# Editing a nanobody against an AsnC family transcriptional regulator

The target, an AsnC family transcriptional regulator from Pseudomonadota: MTDKKMQLDKIDLRILDILRTDGRISYRKLSELVNLTPRPCQARVERLEALGVIEGYRAVIKAPRATKPIVVIAQITLADHGRSQAPFEDEMRANPAVLDCWLVSGTFDFLVRLACEDLDEYRRIANVWLESPRFRIEKIVTTAELQAIKRSVV

The starting nanobody, numbered sequentially along its chain: QVQLVESGGGLVQAGGSLRLSCAASGFTSIIDAMYWYRQAPGKEREWVAAIRVGNGKTRYADSVKGRFTISRDNAKNTVYLQMNSLKPEDTAVYYCNVLSDDPNGIFERYWGQGTQVTVSA

Computed backbone of the complex, before any changes:
Amino acid sequence: MTDKKMQLDKIDLRILDILRTDGRISYRKLSELVNLTPRPCQARVERLEALGVIEGYRAVIKAPRATKPIVVIAQITLADHGRSQAPFEDEMRANPAVLDCWLVSGTFDFLVRLACEDLDEYRRIANVWLESPRFRIEKIVTTAELQAIKRSVV
Amino acid sequence: QVQLVESGGGLVQAGGSLRLSCAASGFTSIIDAMYWYRQAPGKEREWVAAIRVGNGKTRYADSVKGRFTISRDNAKNTVYLQMNSLKPEDTAVYYCNVLSDDPNGIFERYWGQGTQVTVSA
């Protein structure tokens, strides 16, 4: 239904590539890079925003001091996906310690990244999850994230 | 190889008592806590009691407080559930559960096979 509206030309793709690395670029400078005058360039960006191709902008910030210095990666297996999956997903959305959560294929069900003050806080969170009858967690495999080597926005 | 062996179930009249046992063996990781759960026909499995191995602290579901007592034999890795003043609504399969915590950051639950408790009116 919207497939025709999502068809992007070469100029649209070039605009997107530039915005990937410089979301604060002025329309004057962006238009120069794509060989348009500023008004047609702005119109293209606004259309891409309206279509949802550009979902938003945000600052990427490196705080001077982390409020939560430990990042943990947990692989979580549920015993009963039919009754436990939706409640567990709701907990992942609601818990402020959870940075990311993916439902995955394979030998476990969820991959979760959490920010914690220390491993004791993580263990307290994990114990709350493990003791909940709503989630029915059978196994958690925990690793600490030592360093983020590369991250991308997808 | 991890094993949990429950025993002590049976048929008892209302107001009676039973003592369940669960012997845990084969654990190479730290046992953090030991639990009793139960499942009545047509219902979901529910938590009944817990004991934390490190400090011996116990917790109970409201439905069993004052009637059931969980305890542990430190030397044998055995957990007990003393069930007094039994009611027909206590009829269920009772499961032992152990939460292990190993140095590699693995939390894993282990379940026994269950023991039937039937309380007749």
């Amino acid at each position: 239904m919207t497939d025709k509206k999502m068809q992007l030309d070469k100029i649209d793709l070039r605009i997107l590539d530039i915005l990937r690395t410089d979301g604060r670029i002025s329309y004057r400078k962006l238009s120069e890079l794509v060989n348009l005058t500023p008004r047609p360039c702005q119109a293209r960006v606004e259309r891409l925003e309206a279509l949802g191709v550009i979902e938003g902008y945000r600052a990427v910030i490196k705080a001077p001091r982390a409020t939560k210095p430990i990042v943990v990666i947990a692989q979580i297996t549920l015993a009963d996906h039919g009754r436990s999956q939706a409640p567990f997903e709701d907990e992942m959305r609601a818990n402020p310690a959870v940075l990311d959560c993916w439902l995955v294929s394979g030998t476990f069900d969820f991959l979760v990244r959490l920010a914690c003050e220390d491993l004791d806080e993580y263990r307290r969170i994990a114990n709350v999850w493990l003791e909940s009858p709503r989630f029915r967690i059978e196994k958690i495999v925990t690793t600490a994230e030592l360093q983020a080597i590369k991250r991308s926005v997808v | 190889q991890v094993q949990l062996v429950e025993s002590g179930g049976g048929l008892v009249q209302a107001g009676g008592s039973l003592r369940l046992s669960c012997a845990a063996s084969g654990f190479t990781s730290i046992i953090d806590a030991m639990y009793w759960y139960r499942q009545a026909p047509g219902k979901e499995r529910e938590w009944v009691a817990a004991i934390r191995v490190g400090n011996g602290k116990t917790r109970y579901a409201d439905s069993v407080k004052g009637r059931f007592t969980i305890s542990r034999d430190n030397a044998k890795n055995t957990v007990y559930l003393q069930m007094n003043s039994l009611k027909p609504e206590d009829t269920a399969v009772y499961y032992c559960n152990v939460l292990s915590d190993d140095p590699n950051g693995i939390f894993e639950r282990y379940w026994g096979q269950g023991t039937q408790v039937t309380v007749s009116a």

Every structure and binding outcome described here was predicted by computation, not measured.

## D to Q at position 101

The first mutant, D to Q at position 101 in the binder's CDR3 loop, was predicted to bind worse than its parent, the starting design, which was kept. The edit removed a negative charge, but neither design could be placed reliably on the target, so contacts offered no explanation.

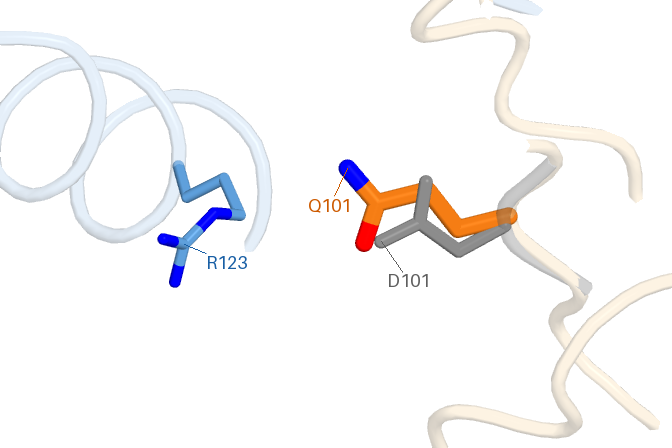
D to Q at position 101, with the old side chain gray, the new one orange and target R123 blue. Only one of the repeated predictions is pictured each time, with dashes for its possible hydrogen bonds; the text goes by what most predictions agree on, which may be fewer bonds.

## F to L at position 107

Changing F to L at position 107, also in CDR3, worsened predicted binding, and the parent stayed. An aromatic ring gave way to a smaller, branched side chain. With both poses uncertain, the cause remained unclear.

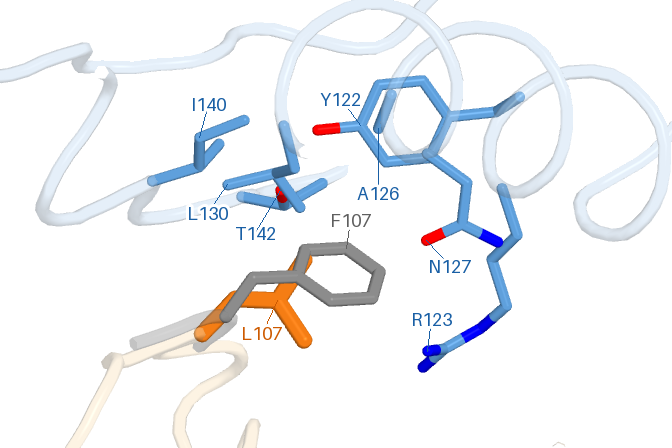
F to L at position 107, with target residues including A126, L130 and I140.

## D to E at position 101

With D to E at position 101, the nanobody was predicted to bind better, and this mutant became the parent. A credible pose emerged, in which E101 formed a salt bridge with target R123. Glutamate kept aspartate's charge while reaching one carbon farther. Since the similarly long but neutral glutamine had done worse, charge and reach probably both mattered.

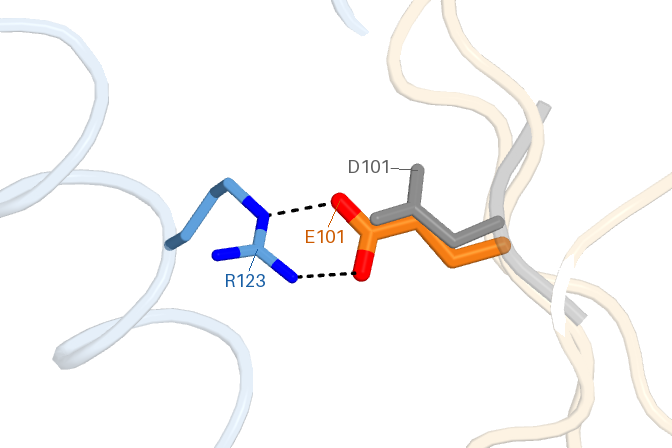
D to E at position 101, with target R123.

## R to I at position 109

The CDR3 mutant R to I at position 109 was predicted to bind far worse and was dropped. R109 had hydrogen-bonded to the backbone of target L130 and I137. It had also rested against target E138, sharing a main-chain hydrogen bond with it. With isoleucine the pose became uncertain, plausibly because that side chain could not donate hydrogen bonds.

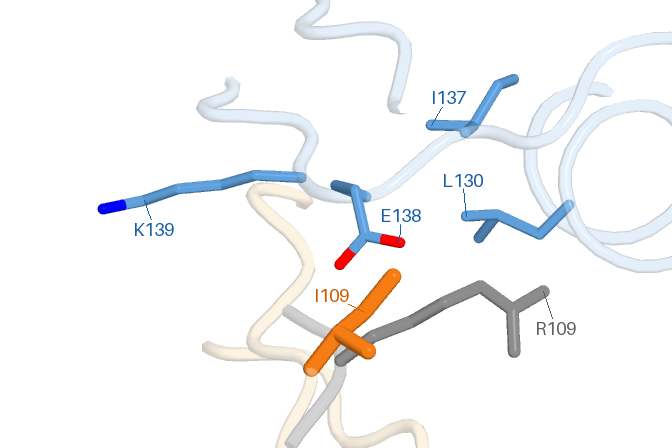
R to I at position 109, laid onto the parent's pose, with target L130, I137, E138 and K139.

## F to W at position 107

Predicted binding improved with F to W at position 107, an edit carried forward alongside E101. F107 had lain against target A126, L130 and I140, with a main-chain hydrogen bond to I140. Tryptophan preserved all of this and also reached target Y122 and R123. Its larger ring system probably covered more of the surface where the target's helix met its strand.

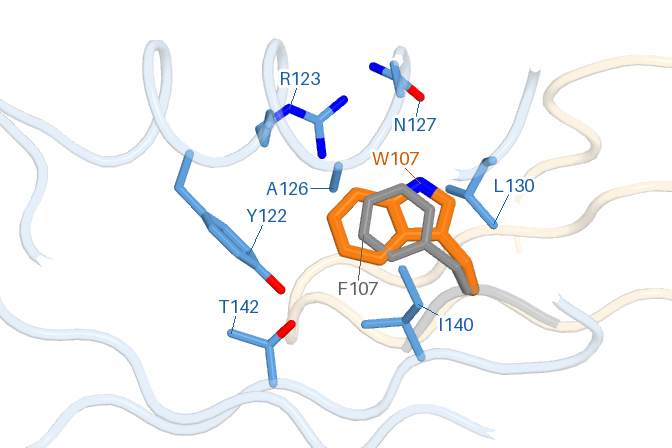
F to W at position 107, with target residues including Y122, R123, A126, L130 and I140.

## E to T at position 108

E to T at position 108, in CDR3, gave a mutant predicted to bind worse, so the parent stood. E108 had lain along target K139 and formed a salt bridge with it. Short, neutral threonine only grazed target E138 and K139, suggesting that the charge pair had been useful.

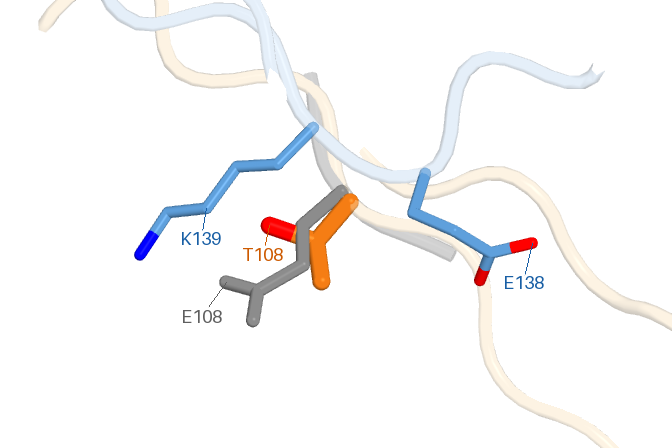
E to T at position 108, with target E138 and K139.

## E to H at position 108

The mutant carrying E to H at position 108 was predicted to bind far worse and was discarded. It had no dependable pose. Like threonine, histidine lacked a negative charge for target K139, though the contacts did not explain why it cost more.

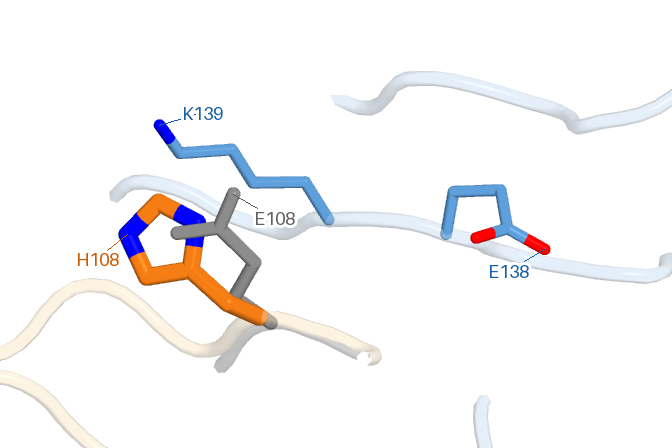
E to H at position 108, laid onto the parent's pose, with target E138 and K139.

## I to L at position 30

In CDR1, I to L at position 30 left predicted binding about the same, and the parent was retained. Neither residue touched the target consistently, so reshaping this side chain presumably mattered little.

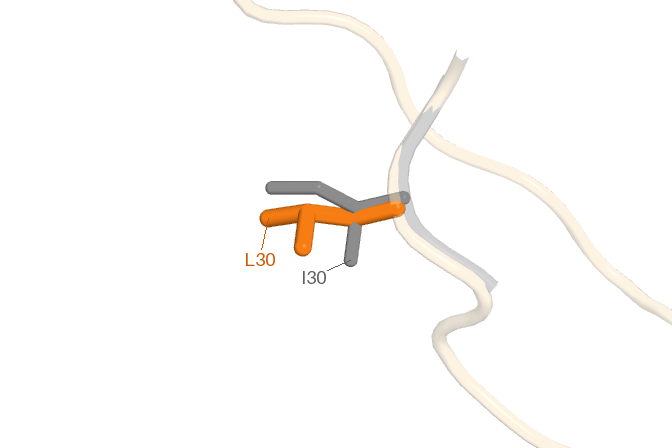
I to L at position 30, with no target residue near enough to draw.

## R to S at position 52

After R to S at position 52, in CDR2, the nanobody was predicted to bind about as well as before, and the edit was not kept. R52 had formed a salt bridge with target E131, whereas serine made no lasting contact. However, binder Y35 gained a hydrogen bond to E131 and binder R59 a salt bridge, which may have compensated.

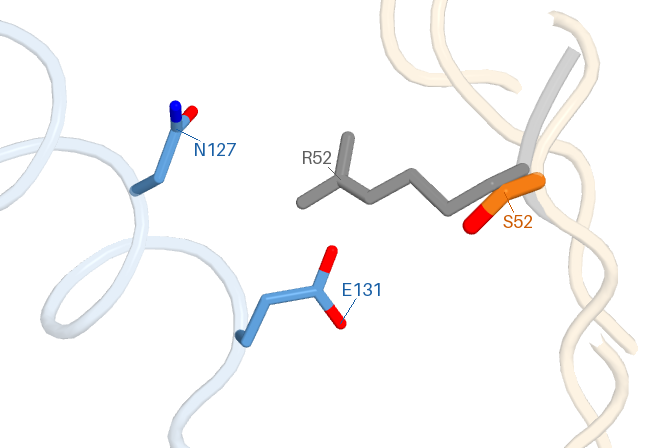
R to S at position 52, with target N127 and E131.

## R to H at position 52

R to H at position 52 made little difference to predicted binding, leaving the parent in place. The salt bridge to target E131 vanished again, this time with no replacement seen. That bridge therefore seemed dispensable.

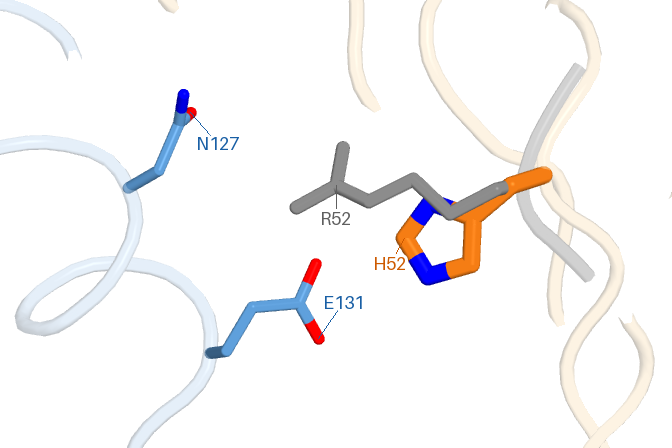
R to H at position 52, with target N127 and E131.

## L to T at position 99

The CDR3 edit L to T at position 99 made predicted binding far worse and was rejected. Leucine had nestled against target L130, which the smaller, polar threonine scarcely reached. Binder Y35 gained a hydrogen bond to the backbone of target L130 and contact with E131, while binder W47 met target P133. These additions apparently could not replace the hydrophobic contact.

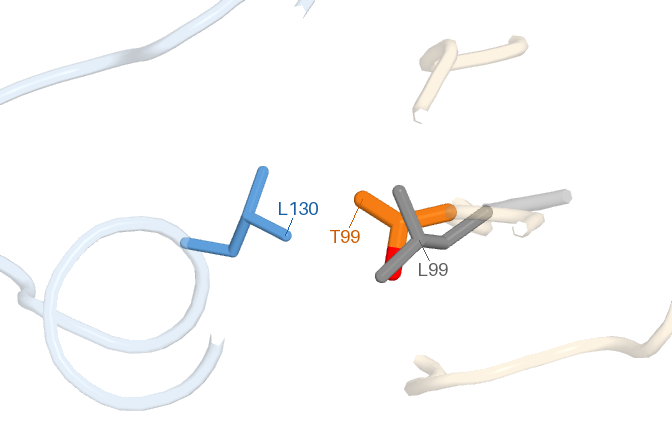
L to T at position 99, with target L130.

## W to L at position 107

With W to L at position 107, the mutant was predicted to bind far worse, so tryptophan stayed. No reliable pose remained. Leucine had now lost to both aromatic residues, probably because it was too small to span the target surface from Y122 to L130 and I140.

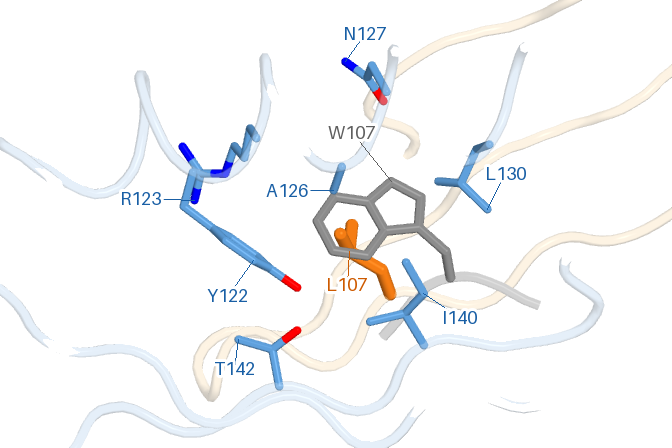
W to L at position 107, with target residues including Y122, L130 and I140.

## E to P at position 101

Changing E to P at position 101 produced much worse predicted binding, and glutamate was retained. Proline could not form the salt bridge to target R123, and the pose became uncertain. Its rigid ring may also have distorted CDR3.

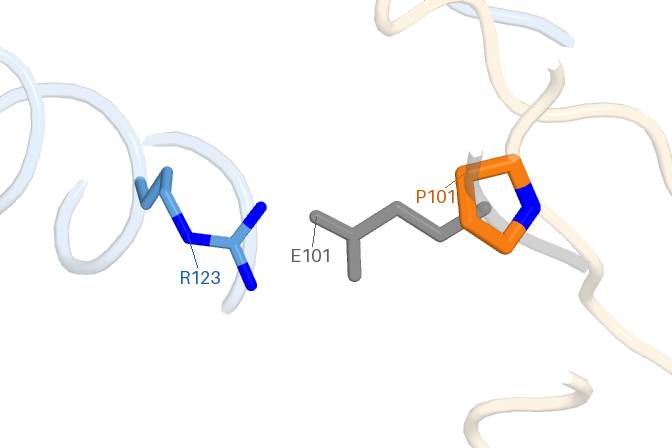
E to P at position 101, laid onto the parent's pose, with target R123.

## R to Y at position 109

The mutant R to Y at position 109 was predicted to bind far worse and was set aside. It could not be placed convincingly. Although tyrosine could donate a hydrogen bond, its stiff ring probably could not reproduce arginine's bonds to the backbone of target L130 and I137.

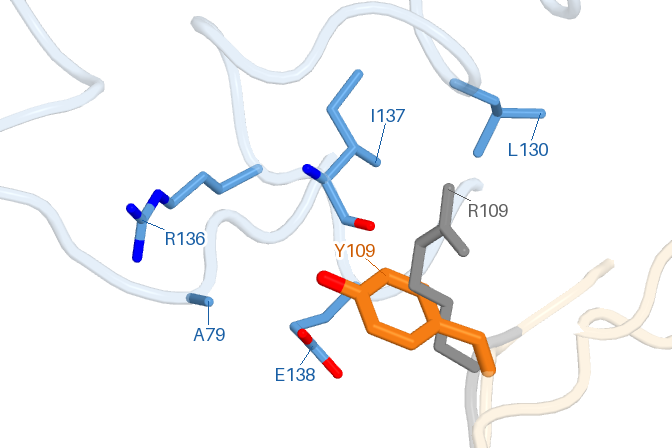
R to Y at position 109, laid onto the parent's pose, with target A79, L130, R136, I137 and E138.

## W to E at position 107

Predicted binding was far worse after W to E at position 107, and the parent remained. The mutant had no trustworthy pose. Glutamate offered a charge in place of a broad ring, likely a poor match for the target's nonpolar A126, L130 and I140.

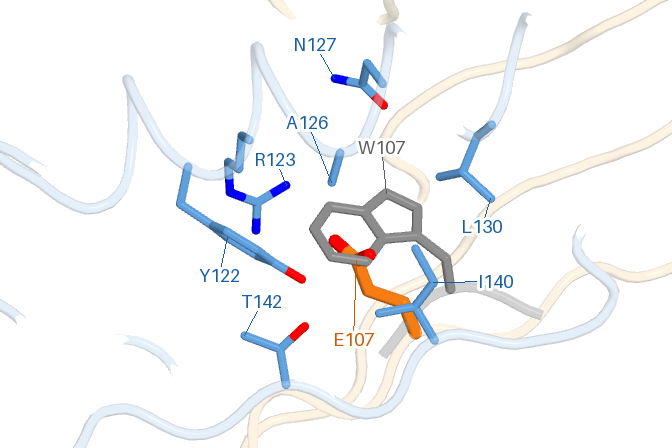
W to E at position 107, with target residues including A126, L130 and I140.

## R to V at position 109

R to V at position 109 yielded a mutant predicted to bind much worse, and arginine stayed. As with isoleucine and tyrosine, the pose was unresolved. Together these mutants suggested that the target backbone at L130 and I137 called for arginine's long reach and hydrogen-bonding tip.

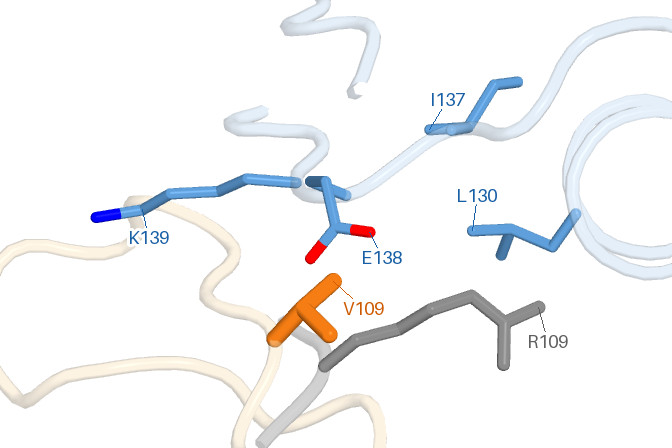
R to V at position 109, laid onto the parent's pose, with target L130, I137, E138 and K139.

## R to K at position 59

The CDR2 mutant R to K at position 59 was predicted to bind much like the parent and did not replace it. Arginine had only brushed target E131, and lysine made no consistent contact, so there was probably little to lose.

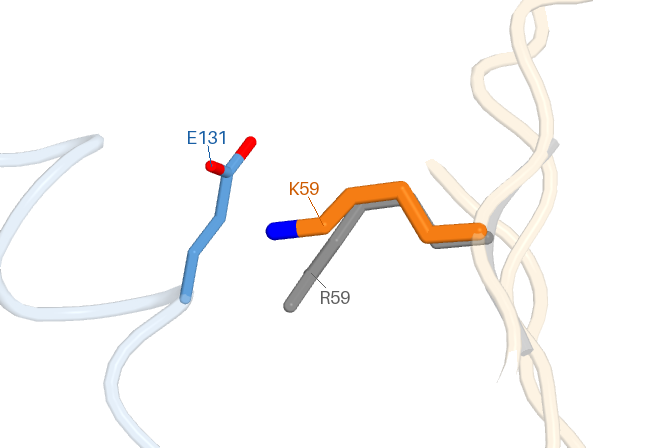
R to K at position 59, with target E131.

## G to L at position 105

With G to L at position 105, in CDR3, the nanobody was predicted to bind better, and the edit was kept. Glycine had hydrogen-bonded to target T142 through its main chain. Leucine preserved that bonding and settled against target Y122, R123 and T142, probably covering surface that glycine had left bare.

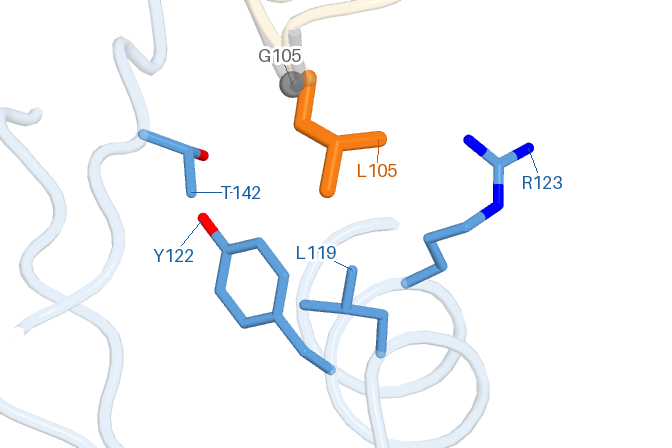
G to L at position 105, with target L119, Y122, R123 and T142.

## The final design and what the target favored

The best design overall: QVQLVESGGGLVQAGGSLRLSCAASGFTSIIDAMYWYRQAPGKEREWVAAIRVGNGKTRYADSVKGRFTISRDNAKNTVYLQMNSLKPEDTAVYYCNVLSEDPNLIWERYWGQGTQVTVSA

It combined D to E at position 101, G to L at position 105 and F to W at position 107. It was predicted to bind far better than the start, with moderate confidence in the modelled interface.

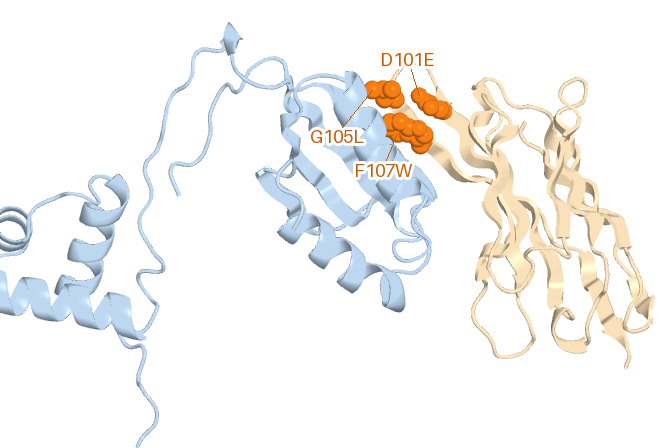
The whole final complex, with the target pale blue, the binder pale orange and side chains that differ from the start as orange spheres.

The predictions favored a CDR3 running alongside the target's strand, with binder positions 105, 107 and 109 making main-chain hydrogen bonds to target T142, I140 and E138, respectively. Nonpolar side chains covered the adjoining target helix: leucine at 99 against L130, leucine at 105 against Y122 and R123, and tryptophan at 107 spanning helix and strand.

Among polar residues, the predictions favored glutamates at 101 and 108, paired with target R123 and K139, and arginine at 109, bonded to the target backbone. Binder I106 also contacted target V141, while in the framework E44 formed salt bridges with target R83 and R136, and W111 hydrogen-bonded to target E138. These positions went untested.

The edits tried at 30, 52 and 59 mattered little. The changes to avoid, according to the predictions, were a small polar residue at 99, loss of the negative charge at 101 or 108, a nonaromatic residue at 107, and replacement of the arginine at 109.